# Nanobody substitutions against a DUF1840 domain-containing protein

The target was a DUF1840 domain-containing protein from Pseudomonadota.

Target sequence: MSLYRFKSRETGDLVMLAQHGKRLLEILGKDPSGPGVVMHQQMPAAIQAIRDAIVLEEADQKRQIEEAAARGDVAPVFDQVSLRMRSAPFIEMLERCEKAGVEIVWGV

Starting nanobody, numbered sequentially rather than by an antibody scheme: EVQLVESGGGLVQPGRSLTLSCAASGFISSINIMGWYRQAPGKQRELVAAILKGEPRYADSVKGRFTISRDNAKNSIYLQMNSLRPEDTALYYCAALGSDVLQYYWGQGTQVTVSS

All structures and binding outcomes described here were predicted by computer, and none was measured.

## 1. Tyr104→Arg

In the starting nanobody, the first reference, CDR3 residue Tyr104 lay against target Ala45, Gln48 and Ala49 and hydrogen-bonded to target Asp52. Predicted affinity was far lower with arginine. No reliable binding pose emerged, perhaps because a flexible, charged chain could not replace a flat ring on this helix.

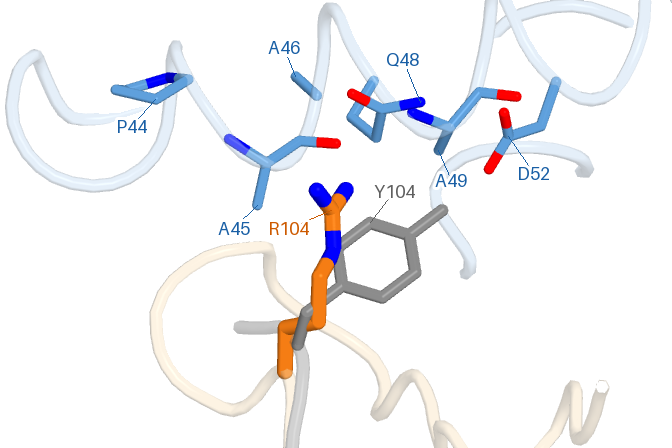
Tyr104→Arg laid onto the reference pose, with the old side chain gray, the new one orange, and target residues including Ala45, Gln48, Ala49 and Asp52 blue. Throughout, dashed lines are the polar contacts of just the one model drawn; the text counts only contacts that most of the models share.

## 2. Tyr104→Phe

This substitution removed only the hydroxyl that bonded to target Asp52. The variant underperformed severely in silico and could not be placed with confidence. This particular interface may have been too marginal to spare the hydrogen bond.

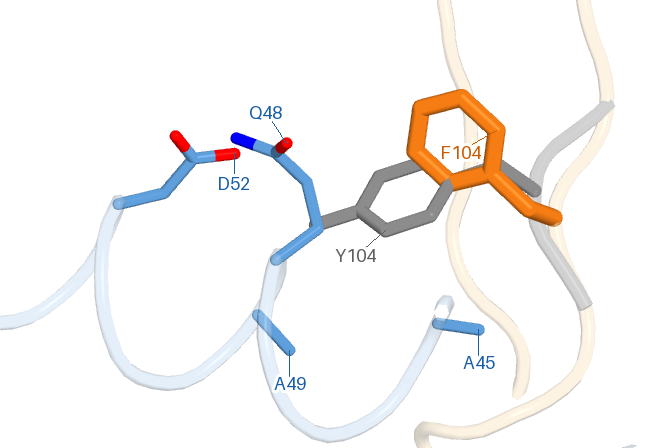
Tyr104→Phe laid onto the reference pose beside target Ala45, Gln48, Ala49 and Asp52.

## 3. Tyr104→Leu

A branched aliphatic chain replaced the ring covering target Ala45, Gln48 and Ala49. The change was computed to be strongly unfavorable, and the binding geometry became uncertain. Hydrophobicity alone was apparently not enough here.

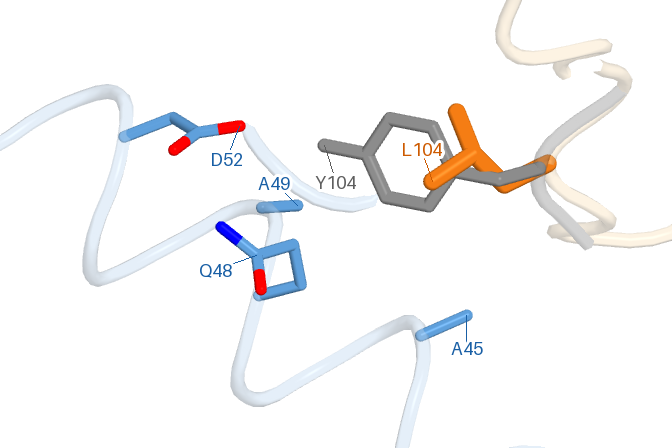
Tyr104→Leu overlaid on the reference pose, with target Ala45, Gln48, Ala49 and Asp52.

## 4. Arg57→Thr

In CDR2, Arg57 rested on target Leu56 and formed a salt bridge with target Asp60. Threonine lowered predicted affinity sharply, leaving no dependable pose. Being short and neutral, it probably supplied neither the reach nor the charge pairing of arginine.

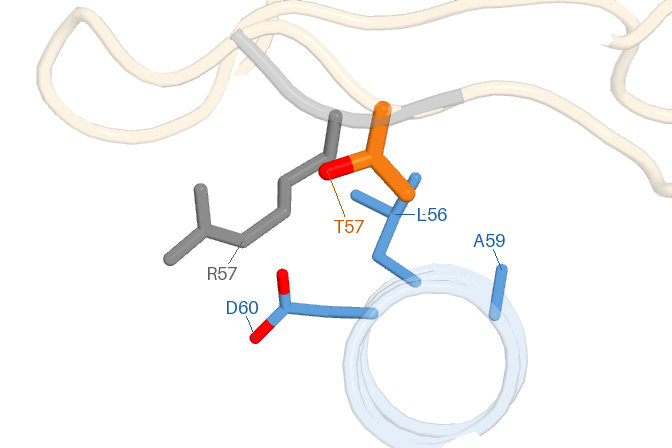
Arg57→Thr near target Leu56, Ala59 and Asp60.

## 5. Asn32→Tyr

Asn32 in CDR1 hydrogen-bonded to the backbone of target Glu26 and Ile27 and touched target Gly29. Predicted affinity was essentially unchanged, and asparagine stayed. Tyrosine kept the Glu26 bond and leaned on Glu26 and Ile27, but binder Lys53 lost its salt bridge to Glu26. New packing may have offset the lost polar contacts.

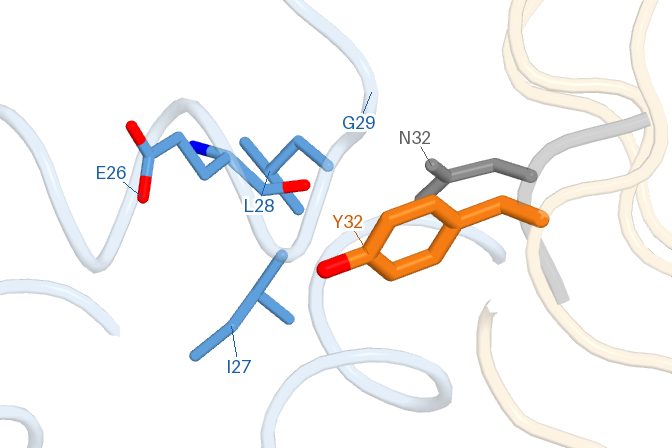
Asn32→Tyr beside target Glu26, Ile27, Leu28 and Gly29.

## 6. Val101→Tyr

Val101 in CDR3 used its backbone to hydrogen-bond to target Gln42. The tyrosine variant underperformed by a wide margin in silico. With no trustworthy pose, the contacts offered no explanation, although a bulky ring might have disturbed the loop's shape.

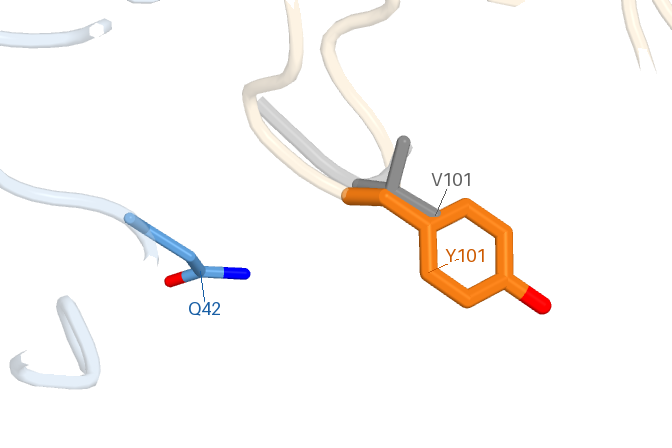
Val101→Tyr next to target Gln42.

## 7. Leu97→Phe

Leu97 in CDR3 only grazed target Ile27, Ala45 and Ala49. Phenylalanine outperformed it in silico, and this variant became the reference. The ring settled against target Leu28, Ala45 and Ala49, probably filling hydrophobic space that leucine had left open. Binder Leu52 also gained contact with target Leu56, while binder Leu102 traded target Ala46 for Lys30.

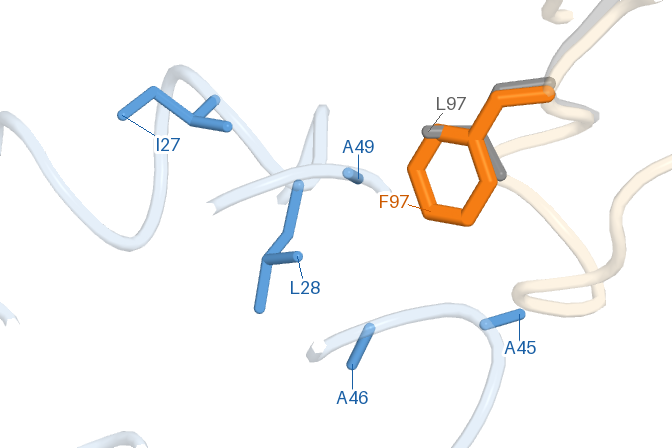
Leu97→Phe among target Ile27, Leu28, Ala45, Ala46 and Ala49.

## 8. Tyr58→Glu

Tyr58 in CDR2 made only glancing contact with target Leu56 and Ala59. Predicted affinity was higher with glutamate, which was carried forward alongside Phe97. Glu58 merely brushed target Ala59, so its own contacts did not explain the gain. The effect may have been indirect: binder Leu47 now reached target Val55, and binder Leu52 moved from target Leu56 to Ala53.

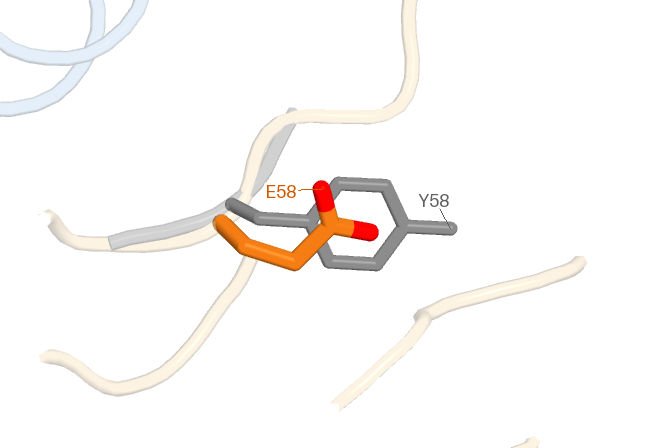
Tyr58→Glu, with no target residue close enough to be drawn.

## 9. Leu102→Trp

In CDR3, Leu102 sat against target Lys30, Val38 and Gln42. Tryptophan was computed to be unfavorable. It kept those contacts, added target Leu28, Ala46 and Trp106, and hydrogen-bonded to the Leu28 backbone. The longer contact list did not account for the decline; accommodating the large ring may have strained the loop.

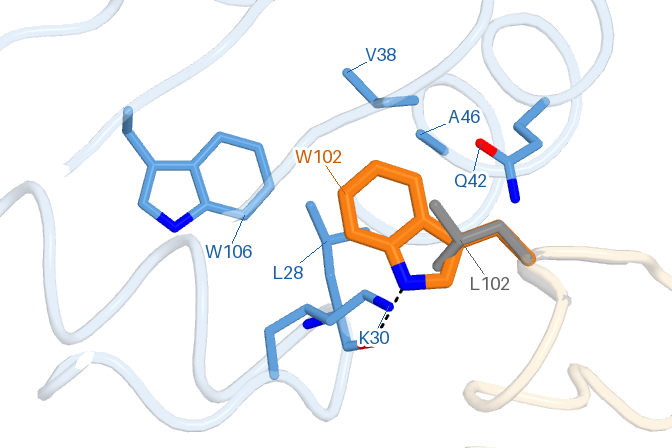
Leu102→Trp with target Leu28, Lys30, Val38, Gln42, Ala46 and Trp106.

## 10. Leu52→Asp

Binder Leu52 in CDR2 touched target Ala53. With aspartate, predicted affinity fell far below that of the reference. The new residue held no stable target contact, binder Asn32 lost its bonds to the target backbone, and binder Ile33 left target Ala49. Despite some gains elsewhere, a charge beside this nonpolar patch seemed to unsettle neighboring CDR1.

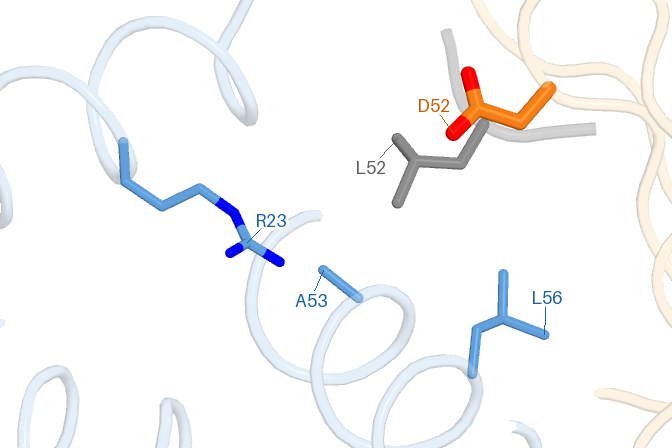
Leu52→Asp near target Arg23, Ala53 and Leu56.

## 11. Asn32→Tyr

In the reference carrying Glu58 and Phe97, Asn32 still bonded to the backbone of target Glu26 and Ile27. This time tyrosine underperformed in silico. It touched both residues but bonded to neither, while binder Phe97 lost target Leu28 and binder Ser99 lost target Gly29. Ring packing apparently no longer compensated for what was disrupted.

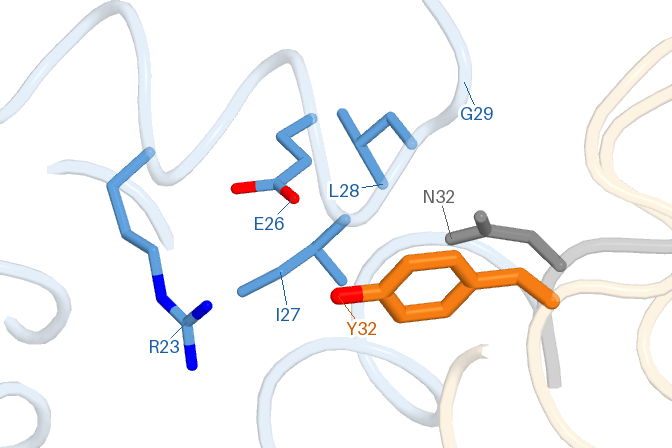
Asn32→Tyr with target Arg23 and Glu26 through Gly29.

## 12. Tyr104→Phe

Tyr104 now hydrogen-bonded to both target Asp52 and the backbone of target Ala49. Removing its hydroxyl left predicted affinity about level, and the reference kept tyrosine. Phenylalanine preserved the packing against target Ala45, Gln48 and Ala49. The contrast with variant 2 suggested that an interface containing Glu58 and Phe97 could manage with the ring alone.

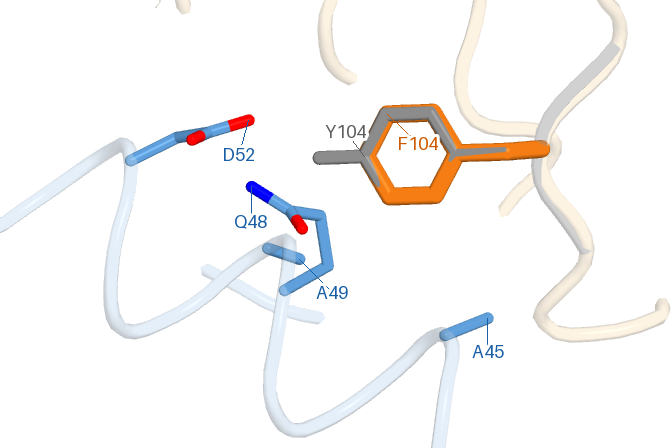
Tyr104→Phe against target Ala45, Gln48, Ala49 and Asp52.

## 13. Leu52→Trp

A large aromatic side chain replaced the leucine resting on target Ala53. Predicted affinity was lower. Tryptophan covered target Ala53 and Leu56, but binder Lys53 ended up near target Arg23, and binder Ser99 lost its backbone hydrogen bond to target Lys30. Repulsion between positive charges and the missing bond may have outweighed the added packing.

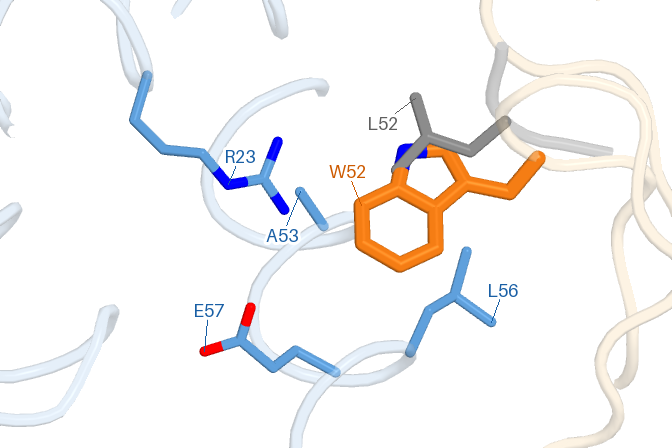
Leu52→Trp beside target Arg23, Ala53, Leu56 and Glu57.

## 14. Phe97→Trp

Phe97 occupied the space between target Leu28, Ala45 and Ala49. Tryptophan was computed to be highly unfavorable, and no convincing complex was obtained. Its fused rings were probably too large for a site that accommodated phenylalanine.

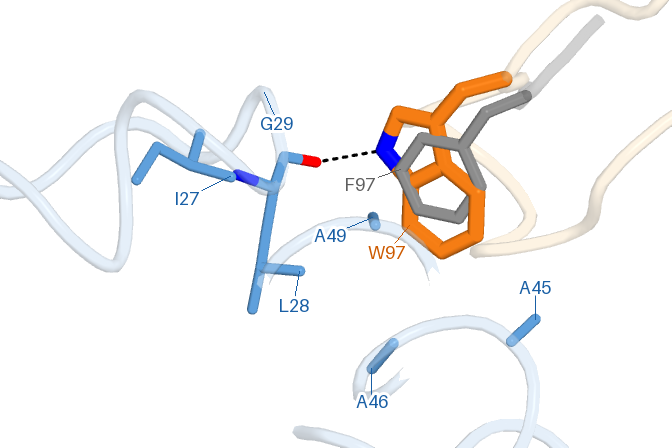
Phe97→Trp amid target Ile27, Leu28, Gly29, Ala45, Ala46 and Ala49.

## 15. Gly98→Val

Gly98 in CDR3 had no consistent contact with the target. The valine variant outperformed the reference in silico and took its place. Valine made no lasting contact either, so the interface did not explain the result. One possibility was that replacing flexible glycine with a branched residue steadied the loop in its binding shape.

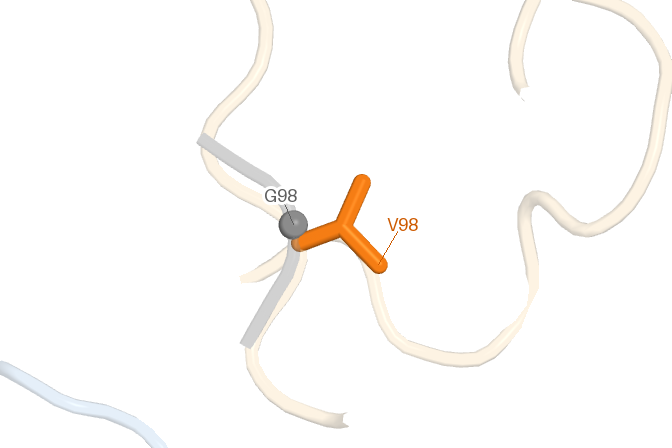
Gly98→Val, with no target residue near enough to show.

## 16. Phe97→Met

A flexible chain replaced the ring lying against target Leu28, Ala45 and Ala49. Methionine gave a lower predicted affinity. It retained only the Leu28 contact, and the hydrogen bonds from binder Ser99 to target Lys30 and from binder Tyr104 to target Asp52 disappeared. The rigid ring may have helped position the rest of CDR3.

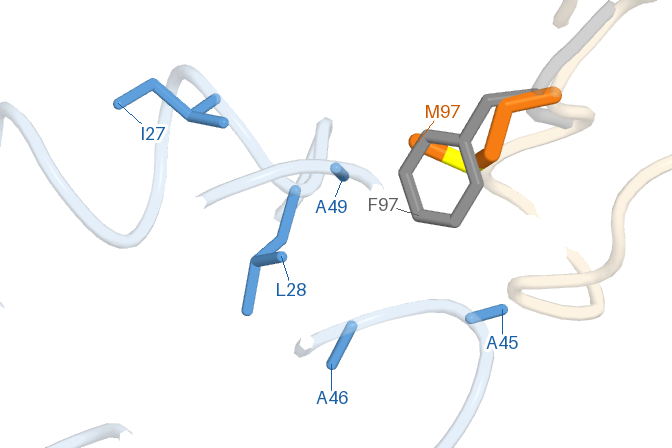
Phe97→Met near target Ile27, Leu28, Ala45, Ala46 and Ala49.

## 17. Ile33→Met

Ile33 in CDR1 pressed against target Ala49. In silico, methionine underperformed heavily. It only skimmed target Asp52, while binder Asn32 lost its Glu26 backbone bond and Gly29 contact on the target, and binder Leu47 left target Val55. Isoleucine's compact, branched shape probably helped seat CDR1.

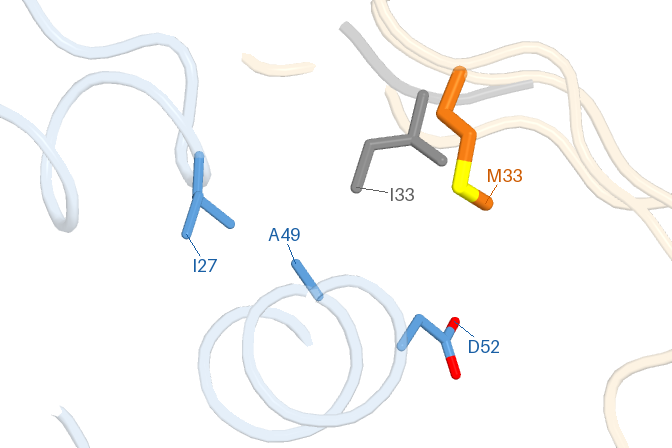
Ile33→Met with target Ile27, Ala49 and Asp52.

## 18. Phe97→Leu

This substitution restored the starting residue in place of the ring contacting target Leu28, Ala45 and Ala49. It was computed to be unfavorable. Leucine scarcely reached those residues, and the same CDR3 hydrogen bonds were lost as with methionine. Phenylalanine's fit thus appeared to matter even with Glu58 and Val98 present.

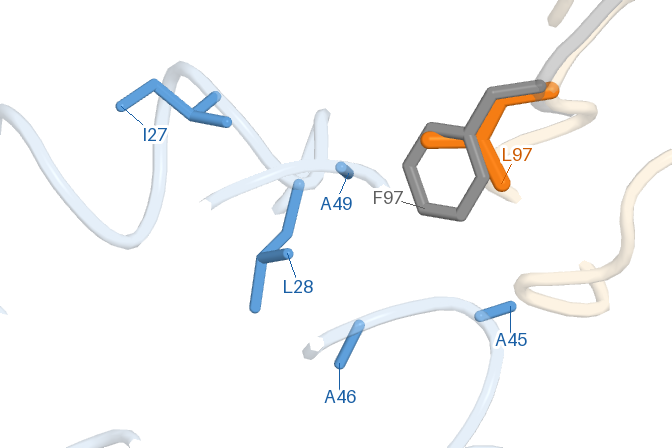
Phe97→Leu among target Ile27, Leu28, Ala45, Ala46 and Ala49.

## 19. Leu102→Ser

A small polar residue replaced the leucine spanning target Lys30, Val38 and Gln42. Predicted affinity was much lower. Serine reached only Gln42, binder Ser99 lost its bond to Lys30, and binder Asp60 came close to the similarly charged target Glu66. Together with variant 9, this suggested a preference for a medium-sized hydrophobic side chain.

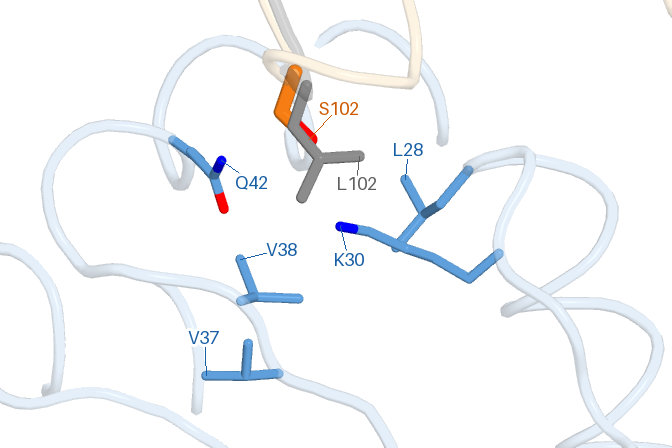
Leu102→Ser beside target Leu28, Lys30, Val37, Val38 and Gln42.

## The resulting design and the target's preferences

The best design was variant 15, carrying Tyr58→Glu + Leu97→Phe + Gly98→Val. It far outperformed the starting nanobody in silico, and its interface was predicted with confidence.

Final sequence: EVQLVESGGGLVQPGRSLTLSCAASGFISSINIMGWYRQAPGKQRELVAAILKGEPREADSVKGRFTISRDNAKNSIYLQMNSLRPEDTALYYCAAFVSDVLQYYWGQGTQVTVSS

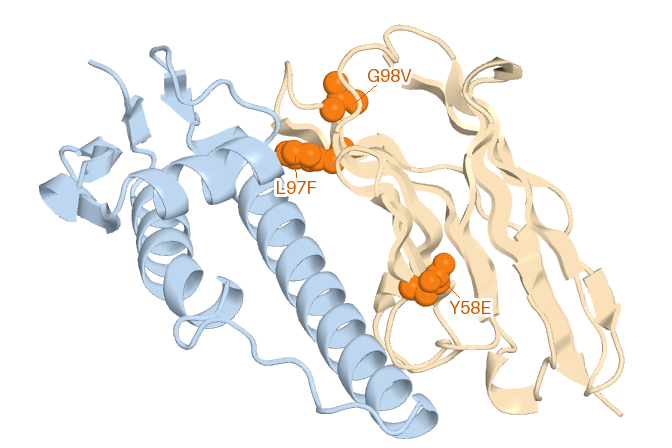
The whole final complex, with the target pale blue, the binder pale orange, and side chains that differ from the start as orange spheres.

The predictions favored closely fitted hydrophobic side chains, especially over target Leu28, Ala45 and Ala49. On the binder, that meant phenylalanine at 97, isoleucine at 33, leucines at 52 and 102, and an aromatic ring at 104, where tyrosine was the safer choice. Glu58 and Val98 helped with little or no direct contact.

Polar contacts surrounded this core. Binder Asn32 bonded to the target backbone and binder Arg57 paired with target Asp60, and neither was bettered by its replacement. Binder Tyr37, Lys53, Asp60 and Lys63 were modelled to pair with target Asp52, Glu26, Lys62 and Glu66, respectively, although no variant tested them.

The predictions disfavored tryptophan at binder positions 52, 97 and 102, tyrosine at 101, methionine at 33 or 97, and leucine at 97 or 104. They also penalized charged or small polar residues on the packing surface, as with aspartate at 52, serine at 102 and arginine at 104. Overall, they favored side chains that filled the available space while preserving nearby hydrogen bonds over those that simply touched more of the target.